Scientist: The target is phosphoglycerate mutase from the Parcubacteria group.

Target sequence: MKDSGNTFFLLRHGQTDFNVRGLIAALIEESSNNPPHLNEVGENQARDAAESLANESIDFIYSSPFKRTVQTASIVSERVGIETKVDNRLREVEAGTLAGWTIADWEKYFEGKNTLTEGPPGGESLNDVRERAAEFLNDVNSRHKGKNILVVSHGDTLWMMQSILLGIEGEAILKTPYIENGEIKKFVVRAL

Starting minibinder: MSKRGWQDVIIFRNDDFNINIIIEEEDGKARATVRIVDEEGIREISFDLDEEELEELERLLDAL

Every structure and outcome here is a computational prediction, not a measurement.

What is the expected effect of I11L+R13N+F17R+R35W on binding?

Colleague: It is expected to diminish sharply. Originally, binder I11 rests against target L165, F187 and V189, R13 forms a salt bridge with target D3, and F17 and R35 touch target L192 and I168. The variant cannot be placed confidently, so no single mutation can be blamed.

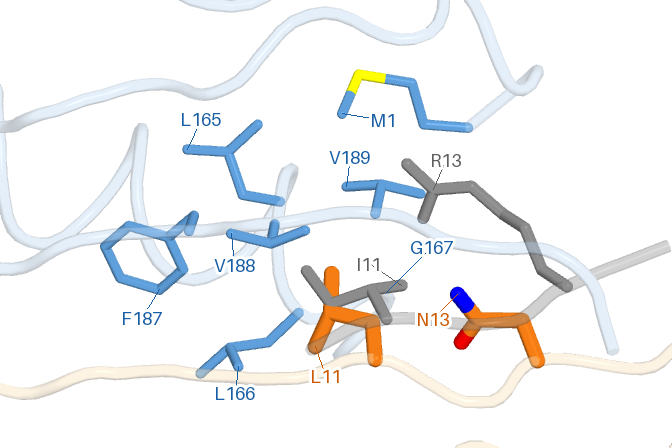
I11L and R13N near target L165, F187 and V189, with old side chains gray, new ones orange and target residues blue. Throughout, dashed lines are the polar contacts of just the one model drawn; the discussion ignores those that don't recur across predictions.

Scientist: Up, down or flat for R4K+I10L+R13K+N20S?

Colleague: Far down, in the prediction. The swaps look mild, but they alter binder R4 and R13, which pair with target E56 and D3, and N20, which hydrogen-bonds to the backbone of target L166. Again no reliable complex emerges to explain the loss.

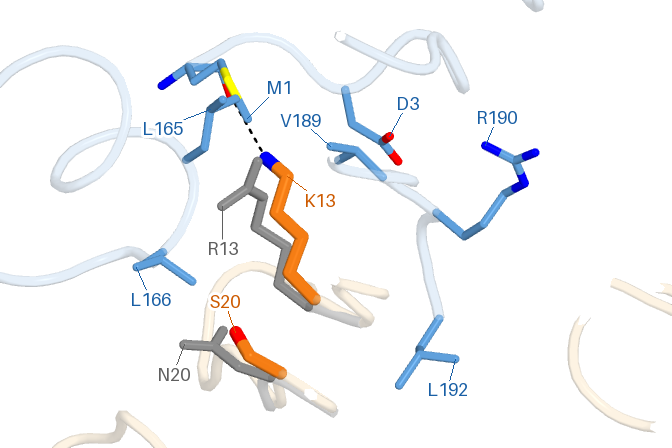
R13K and N20S near target D3, L165 and L166.

Scientist: Would I11V+R13L mature affinity?

Colleague: No, predicted affinity stays about level, so we keep the starting design. V11 trades target L165 and F187 for L166, while L13 gives up the D3 salt bridge and leans on target V189. Both make backbone hydrogen bonds to the target, suggesting that strand pairing can accommodate different side chains.

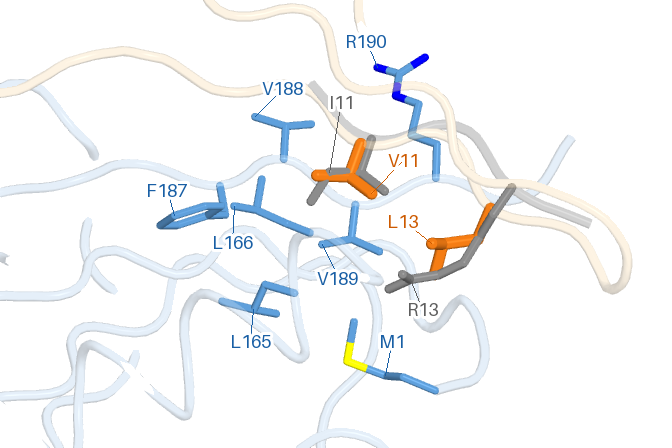
I11V and R13L near target L166, V189 and R190.

Scientist: Is I10F harmful or helpful?

Colleague: Helpful, by the prediction, and it gives the best design so far. I10, on the binder's first strand, only grazes target V188 and R190. F10 settles against V188, and its broad ring probably covers that nonpolar side chain better.

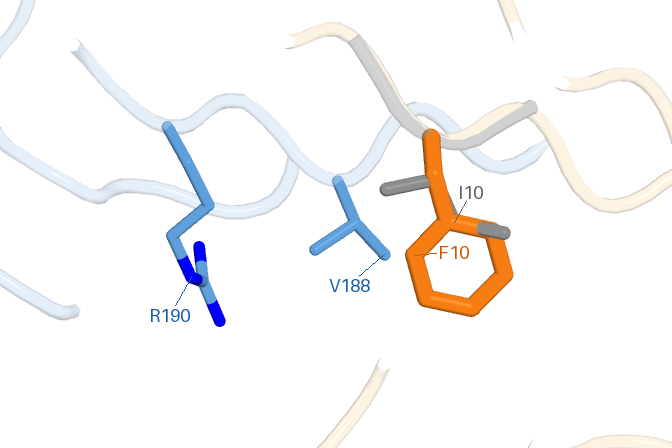
I10F beside target V188 and R190.

Scientist: With F10 in place, what should W6V+V37S do?

Colleague: It is expected to weaken binding. W6, in a binder loop, lies across target F9, S52, L53, E56 and I184, whereas V6 makes no lasting contact. Binder V37 scarcely reaches the target to begin with, so losing the ring is the likelier cause, though the two are not separated.

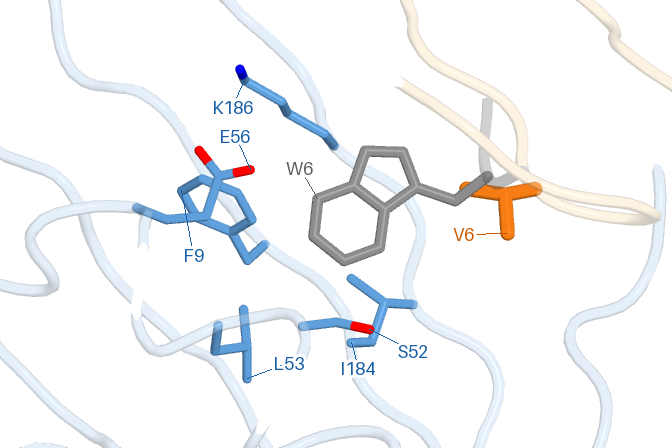
W6V near target F9, S52, L53, E56 and I184.

Scientist: Which way does I11T move binding?

Colleague: Steeply down, as modelled. T11 keeps the strand pairing and adds a hydrogen bond to the backbone of target L165, but no longer nestles against L165 or F187. Binder R13 also loses its salt bridge. Similarly shaped valine was tolerated alongside R13L, so this greasy patch probably disfavors the hydroxyl.

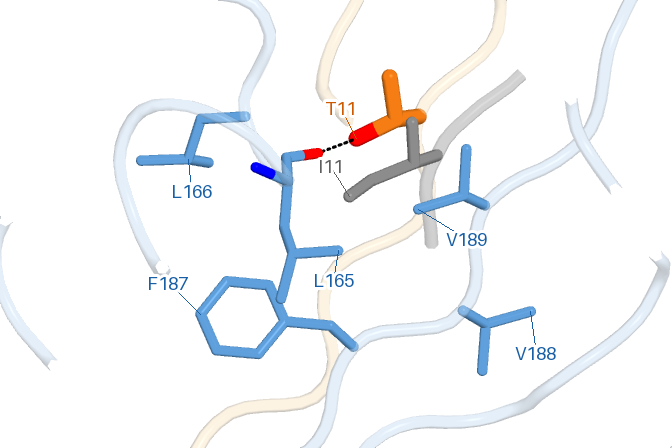
I11T among target L165, F187 and V189.

Scientist: Is W6Y+D8L an affinity-maturing change?

Colleague: Yes, predicted affinity rises, making this the best design so far. Y6 gives up target S52 and L53 but keeps a ring against F9 and I184, reaches K186 and hydrogen-bonds to E56. L8 lies against target K186, which D8 hardly touched, plausibly using the lysine's hydrocarbon stem. Binder Q7 also gains a backbone bond to I184. Either mutation could be responsible.

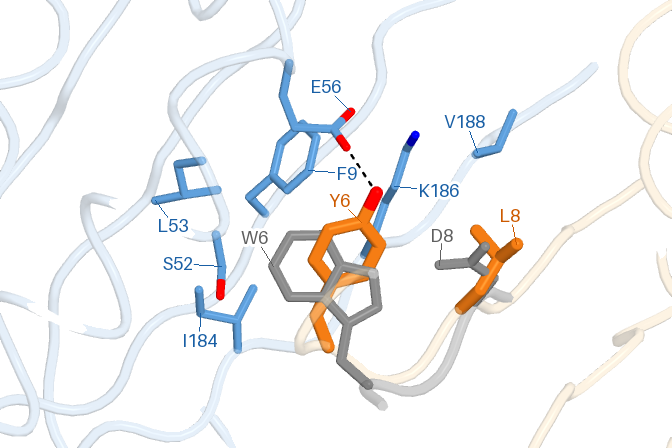
W6Y and D8L near target F9, E56, I184 and K186.

Scientist: Does Q7V help or hurt that design?

Colleague: Neither; it is predicted to be roughly neutral, and Q7 stays. V7 makes the same backbone bonds to target I184 and K186 and adds contact with K185, while binder Y6 slips off target F9. This position seems to contribute mainly through its backbone.

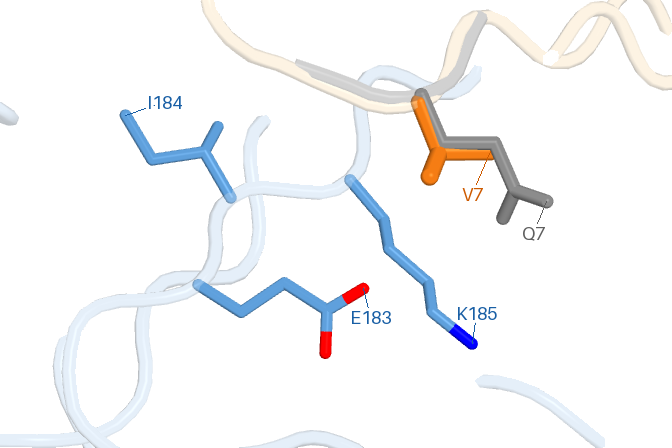
Q7V beside target I184 and K185.

Scientist: What do you expect from Y6W+R13E?

Colleague: Weaker predicted binding. W6 regains target S52 and L53 but lacks tyrosine's hydrogen bond to E56. E13 keeps its backbone bonds but loses the salt bridge, and may repel target D3. Binder Q7 and N18 also lose hydrogen bonds, to target I184 and L166.

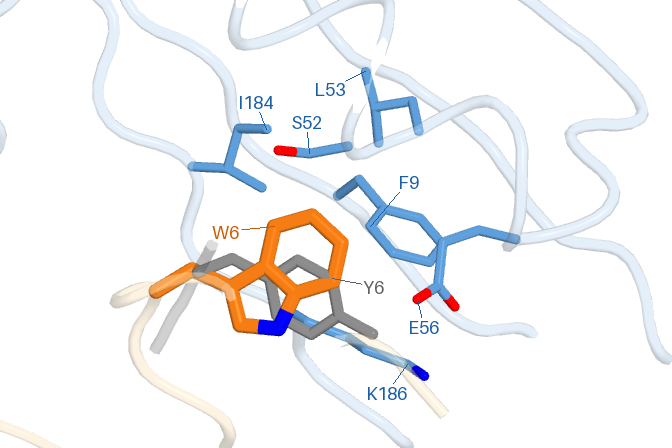
Y6W near target F9, S52, L53 and E56.

Scientist: Up, down or flat with N20W?

Colleague: The prediction is far down. On the binder's second strand, W20 keeps asparagine's contacts with target L166 and adds I168. However, binder R35 loses I168, R13 loses D3 and Q7 loses its bond to I184. The bulky ring may shift the whole binder, costing more than it gains locally.

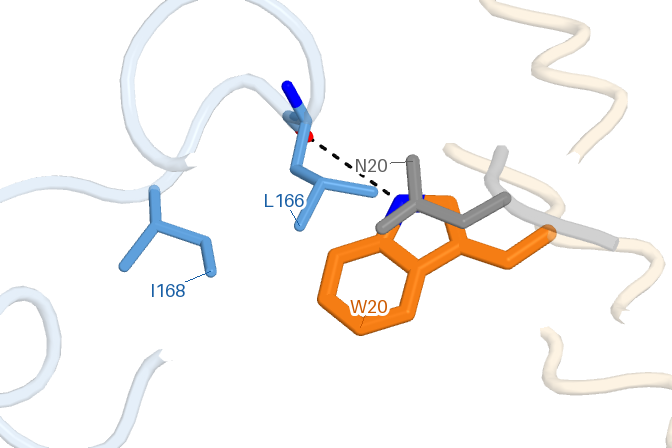
N20W beside target L166 and I168.

Scientist: Would F12W+R13L improve affinity?

Colleague: No, computed affinity erodes. Binder F12 sits against target R190 and L192, but W12 keeps only L192. L13 drops the salt bridge, and binder Y6 loses target F9. R13L was tolerated with I11V, which casts suspicion on W12 without isolating it.

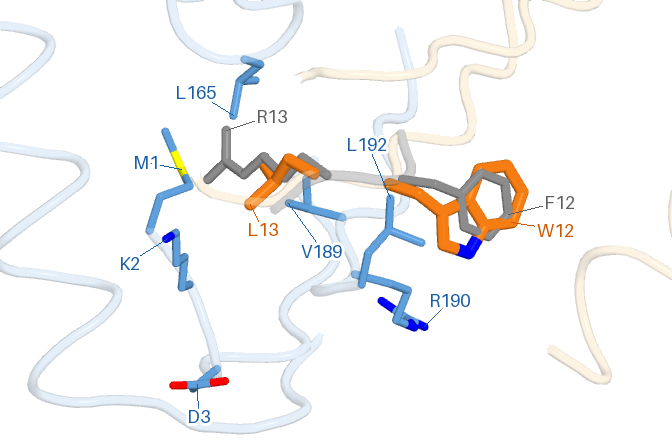
F12W and R13L near target D3, R190 and L192.

Scientist: Is V9K+I42V good or bad for the complex?

Colleague: Very harmful, according to the prediction. Binder V9 pairs its backbone with target K186 and V188 and presses on F187, while I42 touches target I168. The variant has no dependable docked position. A charge beside F187 is a plausible problem, but remains an inference.

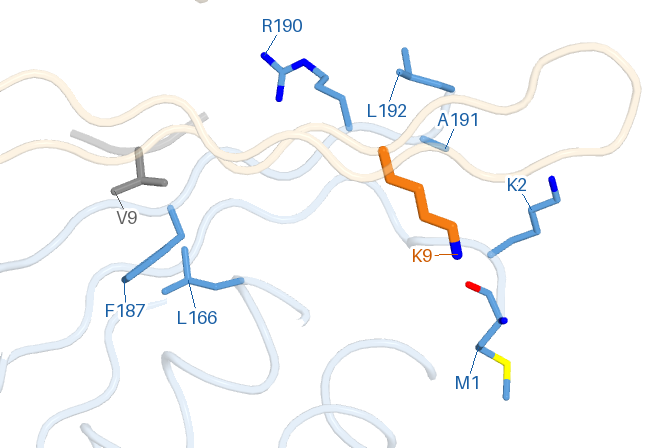
V9K near target F187 and L166, with the variant laid onto the earlier design's pose.

Scientist: How should N14F+N20W affect binding?

Colleague: A large loss is expected. Binder N14 only brushes target L192, and N20 holds L166. No trustworthy complex is predicted after the swaps. N20W was already damaging alone, so this says little about F14.

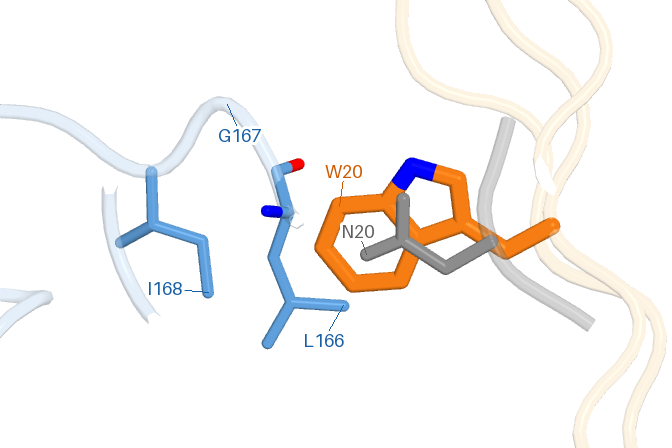
N20W near target L166, G167 and I168.

Scientist: Where does G5K+Q7P take it?

Colleague: Predicted binding is flat, so neither is kept. Binder G5 skims target S52 and I184, and K5 has no stable partner. P7, lacking a backbone NH, loses the bond to target I184, but keeps the one to K186 and touches K185. This end of the strand appears forgiving.

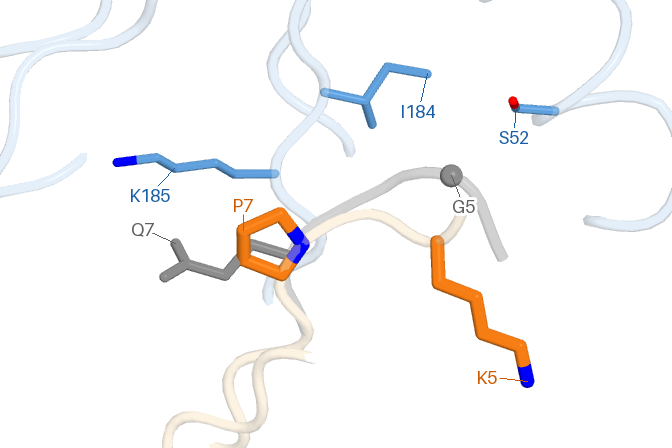
G5K and Q7P near target S52, I184 and K185.

Scientist: Does Y6F+R13Y+N18L+N20A mature affinity?

Colleague: No, modelled affinity falls. Y13 trades the salt bridge for contacts with target M1, V189, R190 and A191, and bonds to the M1 and D3 backbone. But F6 loses the hydrogen bond to target E56, and L18 and A20 lose theirs to L166. Those polar losses may outweigh the added packing.

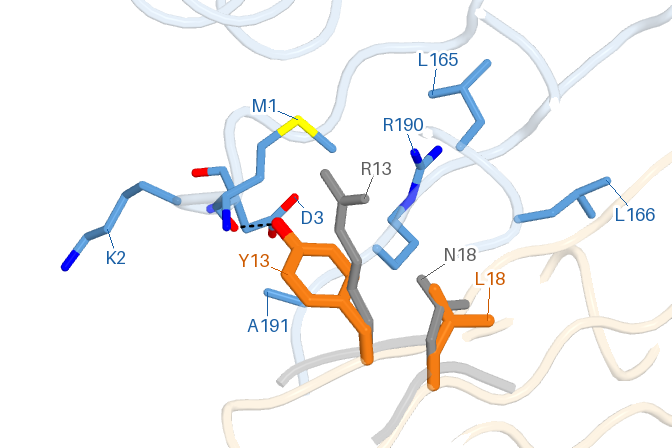
R13Y and N18L near target M1, D3, L166 and R190.

Scientist: Helpful or harmful: I11V+R13K+R35K+D62N?

Colleague: It is predicted to help, and becomes the best design so far. V11 keeps target L166 and V189 while releasing L165 and F187. K13 keeps the strand pairing without the salt bridge. Binder K35 and I42 let go of target I168, N62 in the helix just reaches target V188, and binder N14 gains a hydrogen bond to the L192 backbone. With so much lost, the contacts do not clearly explain the gain.

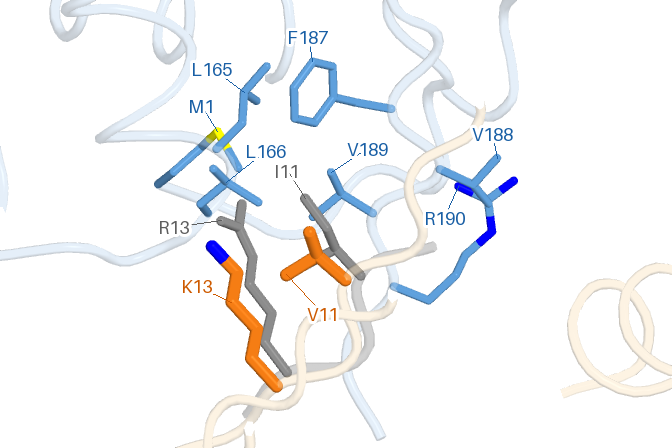
I11V and R13K near target L166, V189 and R190.

Scientist: Which design is best overall?

Colleague: That one, carrying W6Y+D8L+I10F+I11V+R13K+R35K+D62N. It has a confidently modelled interface and is predicted to bind far better than the start.

Final sequence: MSKRGYQLVFVFKNDDFNINIIIEEEDGKARATVKIVDEEGIREISFDLDEEELEELERLLNAL

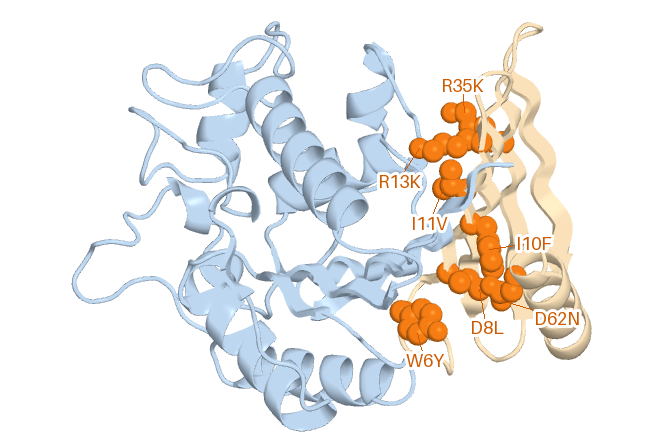
The whole final complex, with the target pale blue, the binder pale orange and side chains that differ from the start as orange spheres.

Scientist: What does this target want from a binder?

Colleague: The predictions favor a strand whose backbone pairs along target I184 to L192, through binder positions 7, 9, 11 and 13. Its side chains should cover the nonpolar surfaces there: valine at 9 against F187, phenylalanine at 10 on V188, valine or isoleucine at 11 against V189, and phenylalanine at 12 by R190 and L192. Tyrosine at 6, bonding to target E56, is favored together with leucine at 8 on K186. Asparagines at binder 18 and 20 hold the backbone of target L166. Position 7 tolerates variety, and the salt bridge from 13 appears dispensable.

The clearest things to avoid are threonine at 11 and tryptophan at 20. Valine at 6, lysine at 9, tryptophan at 12 and glutamate at 13 also look unfavorable, though each appears only in combination.